Mutating a minibinder against an Ammonifex diphosphokinase

The target is 2-amino-4-hydroxy-6-hydroxymethyldihydropteridine diphosphokinase from Ammonifex.

Target sequence: MSIRVTAYIGLGSNLGDREENLRCAVRLLQDPGSIKMKRLAPLYRTAPLGEIDQPEFLNTVAEVATRLSPHQLAARLFQIEDELGRVRERHWGPRVVDLDLLLYDDLVLNEPDLVVPHPRLTERAFVVAPLAVLAPDMPLPGGFTASELAVALRKKQSIVQVKDVDWLG

Starting binder sequence: MRGLTRRERRRALRREIRRLRGQAEWAVIYAARVRRDAKRDGRPPEETRALLERNAGWYRSLLRKLRRAIRAYRR

Computed backbone of the complex, before any changes:
């Protein structure tokens, strides 16, 4: 018998109608019987890390309850990315959304195809800032709470909240 | 844990032990990644040291909590 666990999913888009892409991703995540949406963080606009010539991202974080294993959840995220697809004018296009498994309960996995907590989680303001809204006291690797780490990262990384928690509506 | 049976108390402690072990493992993986990234990216030594020191303090705190939980479980 599977028990629902809490997981955190990073969502980002920097191509096309970015907000609509994220809305579609959130709708696809809500899969009856396997994934229940608990909360969605505010919407943020961020500069791309390390790549000066890439468009700005819209980013958020979803808190879900799921019966899926971490591997099944990661596979579902990949499937949603694939379903939302490619830019139609290329036969190989970049994905219109990025979905990342950030945390799965207190589980640690370090496998070639799946690393949880996400290996870049503590380095990215666009992940930690929305996570800190949902779970400010959550302990993260390195001994920071999410709120502490968000403050530290925002000193070095540009991030702006552009919509409040009710942005889907 | 007032009102809990011995069986319920032991289940709660097992969950806490599992949680603390997971977080301790996060601390170990984090330290390794901080060292690797500092070498690769040329991070200032004082910044690297501060991150590792904070993480080490957190790790020691987790180990203390873990030892207490294990002792409570064995009673």
């Amino acid at each position: 018998m599977s028990i629902r666990v809490t997981a955190y999913i990073g969502l980002g888009s920097n191509l096309g109608d970015r907000e609509e892409n994220l809305r579609c991703a959130v709708r696809l995540l809500q899969d009856p019987g396997s994934i229940k949406m608990k909360r969605l963080a505010p919407l943020y606009r961020t500069a791309p890390l390390g790549e000066i010539d890439q468009p700005e991202f819209l980013n958020t974080v979803a808190e879900v309850a799921t019966r899926l294993s971490p591997h099944q959840l990661a596979a579902r995220l990949f499937q949603i990315e694939d379903e939302l697809g490619r830019v139609r004018e290329r036969h190989w296009g970049p994905r219109v959304v990025d979905l990342d498994l950030l945390l799965y309960d207190d589980l640690v996995l370090n496998e070639p195809d799946l690393v949880v907590p996400h290996p870049r989680l503590t380095e990215r303001a666009f992940v930690v800032a929305p996570l800190a809204v949902l779970a400010p006291d959550m302990p993260l690797p390195g001994g920071f709470t999410a709120s502490e780490l968000a403050v530290a990262l925002r000193k070095k990384q540009s991030i702006v909240q552009v919509k409040d928690v009710d942005w889907l509506g | 844990m007032r009102g809990l049976t011995r069986r319920e108390r032991r289940r709660a402690l097992r969950r806490e032990i599992r949680r603390l072990r997971g977080q301790a493992e996060w601390a170990v993986i984090y330290a390794a990644r901080v060292r690797r990234d500092a070498k690769r990216d040329g991070r200032p030594p004082e910044e690297t040291r501060a991150l590792l020191e904070r993480n080490a303090g957190w790790y020691r705190s987790l180990l203390r909590k873990l030892r207490r939980a294990i002792r409570a479980y064995r009673r």

Every structure and effect described here is a prediction, and none rests on a binding measurement.

Each mutant is compared with the reference, the best binder so far, which at first is the starting design. We begin with Q23Y in the binder's first helix, where the glutamine only grazes target P139. The predicted effect is negative. The mutant cannot be placed on the target with confidence, so there are no reliable contacts to explain the result, and the mutation is dropped.

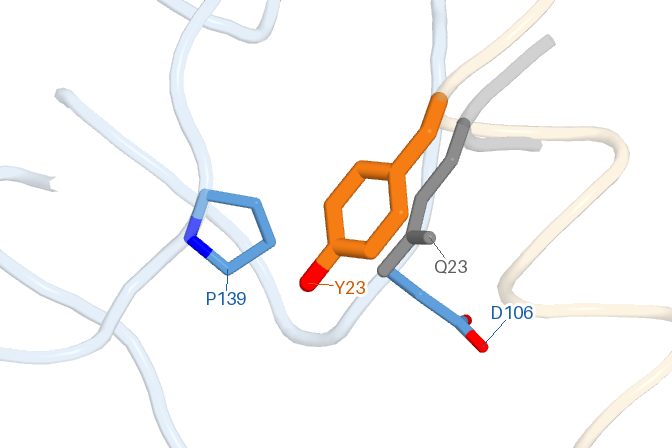
Q23Y near target D106 and P139, with the old side chain in gray, the new one in orange and target residues in blue. Only one of the repeated predictions is pictured each time, with dashes for its possible hydrogen bonds; the text goes by what most predictions agree on, which may be fewer bonds.

Q23A replaces the same glutamine, with its light touch on target P139, by a small side chain. The modelled interface deteriorates, and again the binder's placement is uncertain. Since a larger and a smaller residue both fare worse, size alone is an unlikely explanation. Q23 stays.

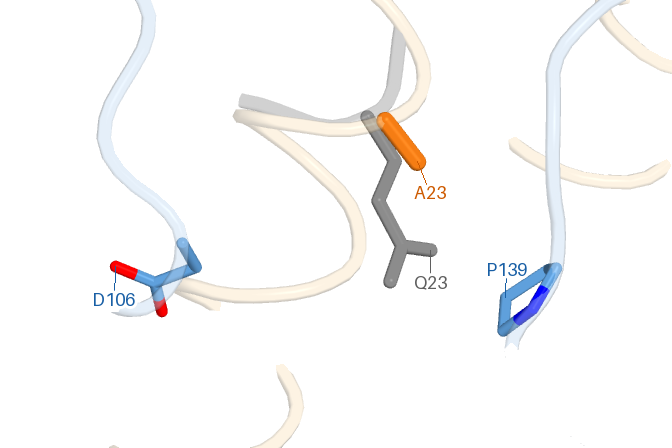
Q23A with target D106 and P139.

E25D shortens a first-helix glutamate that rests against target V108. The predicted effect is neutral, and the reference stands. Aspartate still reaches V108. Elsewhere, binder W26 gains a hydrogen bond to the backbone of target D106, while binder D37 loses its salt bridge with target R120 and binder N55 its hydrogen bond to the backbone of target G142. These changes may offset each other.

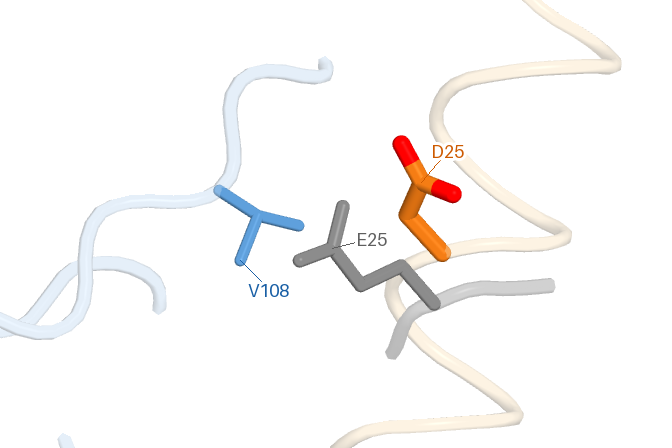
E25D with target V108.

Farther along that helix, A38S alters an alanine with no stable contact to the target. The modelled interface is essentially unchanged. Serine makes no stable contact either, which probably explains the result, although binder Q23 now settles against target P139. The mutation is not kept.

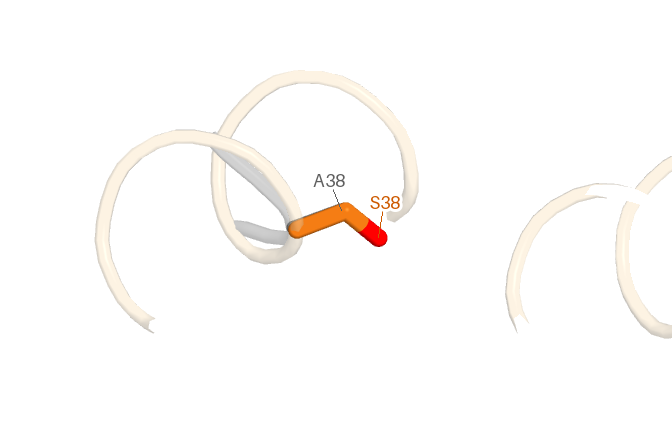
A38S, with no target residue close enough to be drawn.

G22N adds a side chain to a first-helix glycine that just brushes target D106 and V108. The modelled interface improves, and this mutant becomes the reference. Asparagine lies against D106 and hydrogen-bonds to both its side chain and its backbone. An amide can donate hydrogen bonds to carboxylate and carbonyl oxygens, so it likely anchors the helix to this target loop in a way glycine cannot.

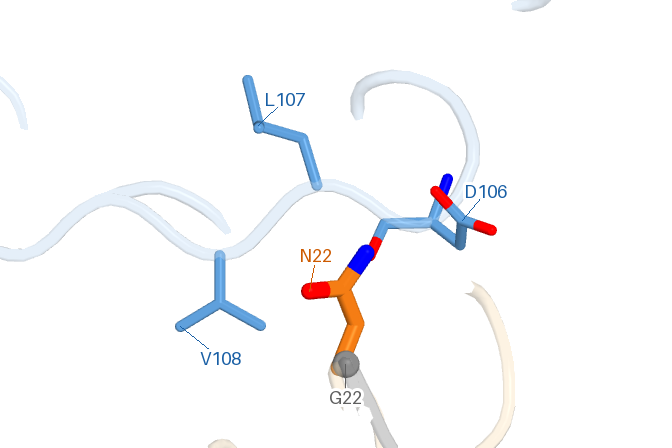
G22N with target D106, L107 and V108.

In the binder's second helix, R54H replaces an arginine that hydrogen-bonds to the backbone of target G142 and G143, lies against G142 and F144, and forms a salt bridge with target E148. The predicted effect is neutral, so R54 stays. Histidine keeps the G143 bond and F144 contact and packs on G143, but gives up G142 and the salt bridge. Nearby, binder N55 loses its bond to G142, and binder W58 trades target L140 for P139 and G142. The salt bridge appears dispensable, at least when these other contacts are available.

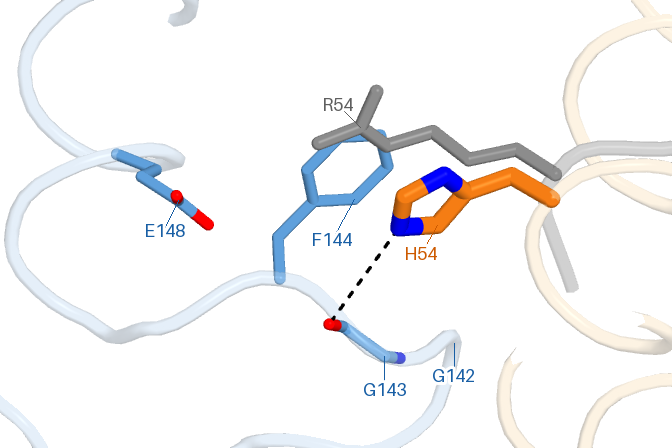
R54H with target G142, G143, F144 and E148.

Q23Y is now made with N22 in place, where the glutamine still only skims target P139. The predicted effect is positive, and G22N/Q23Y becomes the reference. Tyrosine packs against target D106 and P139. Binder W26 also gains contact with D106 and hydrogen bonds to the backbone of target D106 and L107, while binder R54 lets go of target G142. The same mutation was unfavorable in the starting design, so N22 plausibly holds the helix where the ring can be useful. A mutation's value can depend on its neighbors.

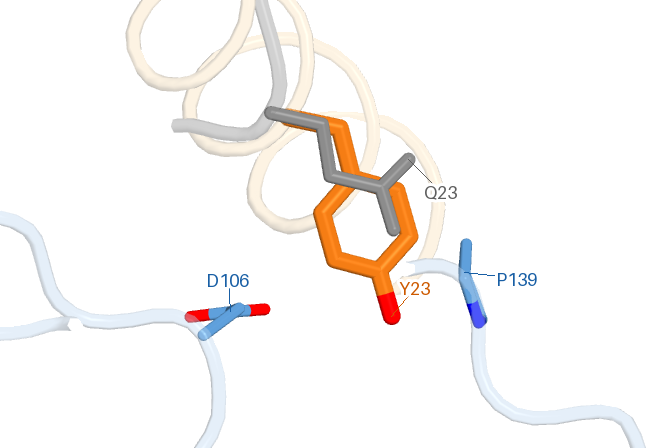
Q23Y with target D106 and P139.

V34L enlarges a first-helix valine that has no lasting contact with the target. The modelled interface neither improves nor deteriorates appreciably, and V34 is retained. Leucine also fails to engage the target, so the added bulk probably has little to offer. Binder D41 ends up near the like-charged target E123, without an evident net cost.

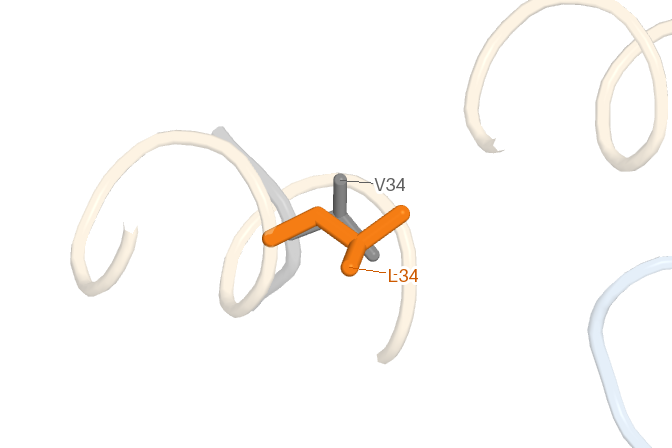
V34L, with no target residue near enough to be shown.

L51I swaps a second-helix leucine, which leans on target F144, for its isomer. The modelled interface deteriorates, and the mutation is set aside. Isoleucine makes no stable target contact. It is just as large and hydrophobic but branches closer to the backbone, so its shape likely keeps it from meeting the phenyl ring.

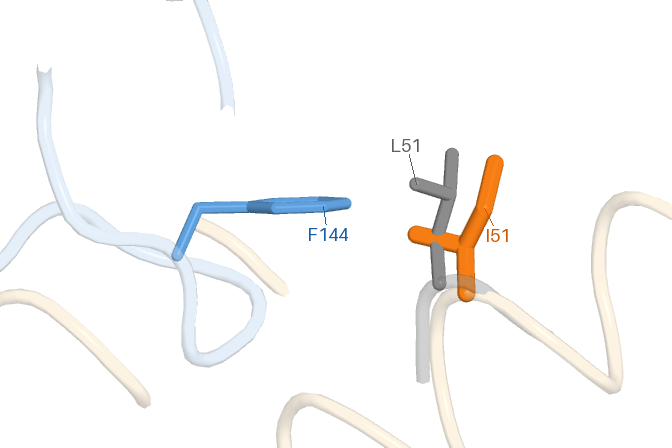
L51I with target F144.

R19K exchanges one positive residue for another in the first helix, where the arginine lies against target D106. The predicted effect is negligible, and the reference is unchanged. Lysine makes the same contact, suggesting that either long, basic side chain suits this acidic neighbor.

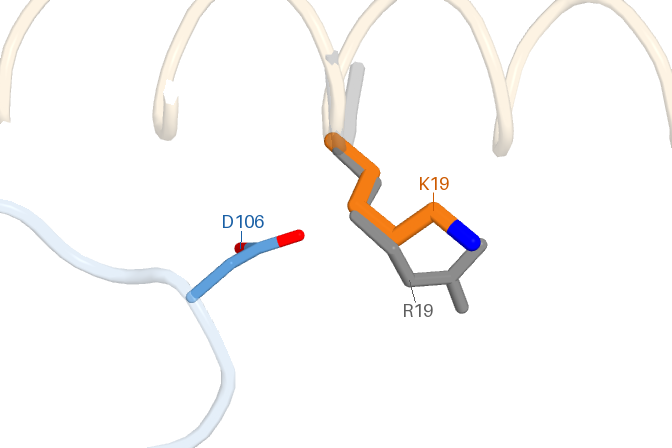
R19K with target D106.

Y30L removes a first-helix aromatic ring that covers target P141 and G142. The predicted effect is strongly negative, so Y30 stays. Leucine touches P141 but not G142. Binder Y23 also loses contact with target D106, and binder W26 its hydrogen bond to the backbone of target L107. A flat ring can lie across proline and the exposed backbone of glycine, and that fit may steady the rest of the helix.

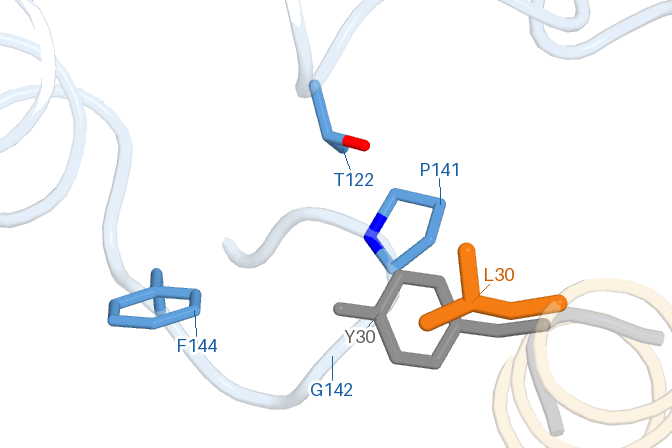
Y30L with target T122, P141, G142 and F144.

L51F puts an aromatic ring in place of the binder leucine that meets target F144. The modelled interface deteriorates sharply, and L51 is kept. Phenylalanine only grazes target G142 and F144. Binder Y23 and W26 both lose their packing against target D106, and W26 its hydrogen bond to that residue's backbone. The bulkier ring may shift the whole binder. Together with L51I, this suggests that the site selects for shape as well as hydrophobicity.

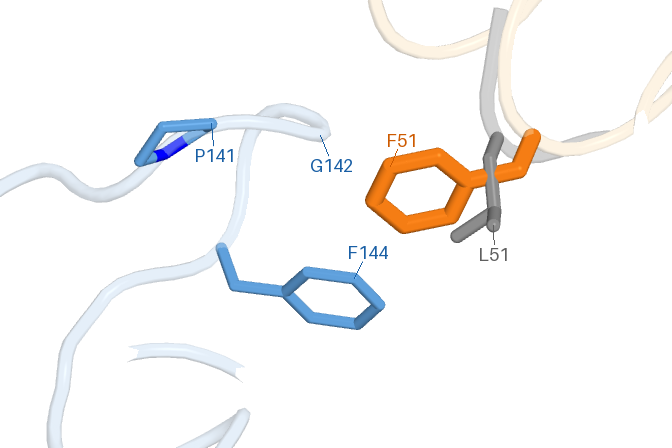
L51F with target P141, G142 and F144.

With Y30T, the binder tyrosine lying over target P141 and G142 becomes a small polar residue. The predicted effect is large and negative, and the reference stands. Threonine retains only the P141 contact. Binder R54 regains its hydrogen bond to the G142 backbone, but binder W26 loses its hold on target L103 and D106. Neither leucine nor threonine covers G142, which supports the idea that the broad ring matters.

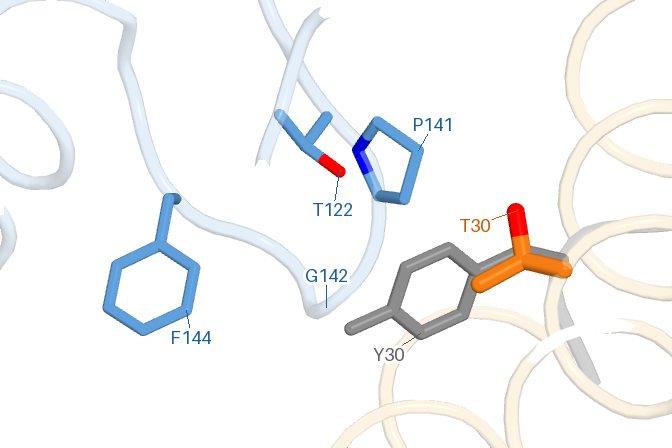
Y30T with target T122, P141, G142 and F144.

E47V removes the charge from a second-helix glutamate that, in the reference, makes only marginal contact with target K156. The modelled interface is about as good as before, and the mutation is not adopted. Valine has no stable target contact, while binder R43 gains a salt bridge with target E123 but also approaches the like-charged target R120. E47 was probably contributing little.

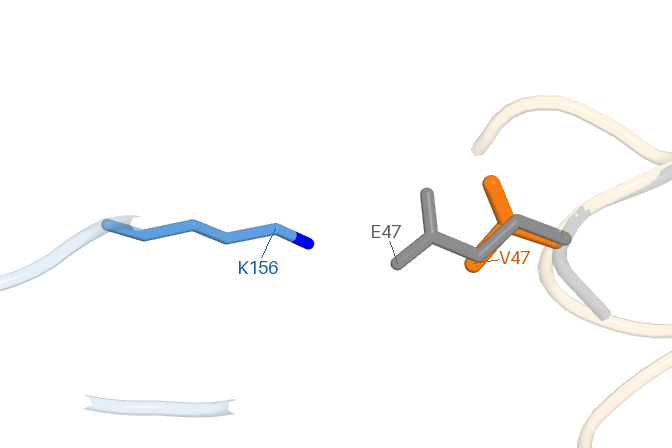
E47V with target K156.

W26Y changes a first-helix tryptophan that packs against target L103, D106, V108, P117, L140 and P141 and hydrogen-bonds to the backbone of D106 and L107. The modelled interface deteriorates greatly, so W26 remains. Tyrosine keeps V108, P117, L140 and P141 but loses L103, D106 and the hydrogen bonds, and binder N55 comes away from target G142. The smaller ring probably cannot both fill this hydrophobic site and offer a donor where the indole NH sits.

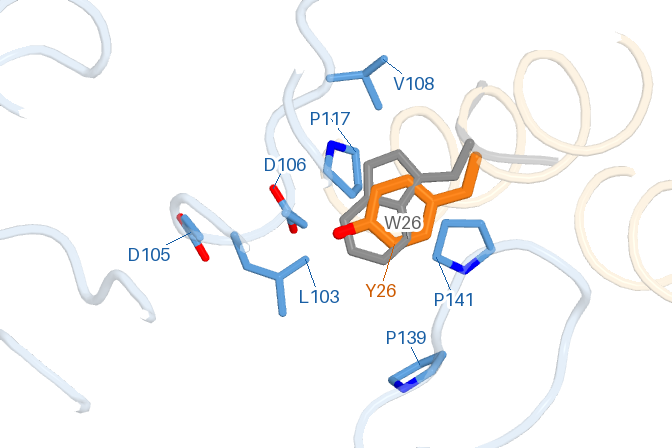
W26Y with target L103, D105, D106, V108, P117, P139 and P141.

The best design overall is G22N/Q23Y. Its modelled interface is confidently placed and greatly improved over the start.

Final binder sequence: MRGLTRRERRRALRREIRRLRNYAEWAVIYAARVRRDAKRDGRPPEETRALLERNAGWYRSLLRKLRRAIRAYRR

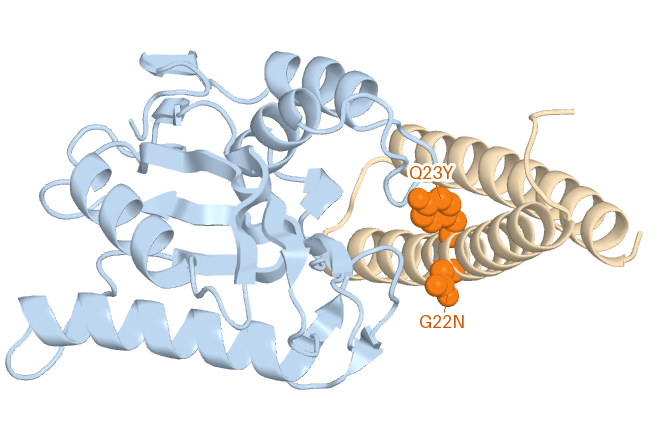
The final complex, with the target in pale blue, the binder in pale orange and the side chains that differ from the start as orange spheres.

The predictions favor a binder that grips the target loop around D106 and the stretch from P139 to F144, with tryptophan at binder position 26 bridging them. They favor a hydrogen-bonding asparagine at 22 and, once that is present, tyrosine at 23. Position 30 does best with a broad tyrosine ring over target P141 and G142, and position 51 with leucine against target F144. Binder R18, R33, N55 and W58 also contact the target in the final model, but their importance is untested.

The models tolerate the substitutions tried at binder positions 19, 25, 34, 38, 47 and 54 without rewarding them. They disfavor shrinking the rings at 26 and 30, putting isoleucine or phenylalanine at 51, and placing tyrosine or alanine at 23 while 22 is still glycine.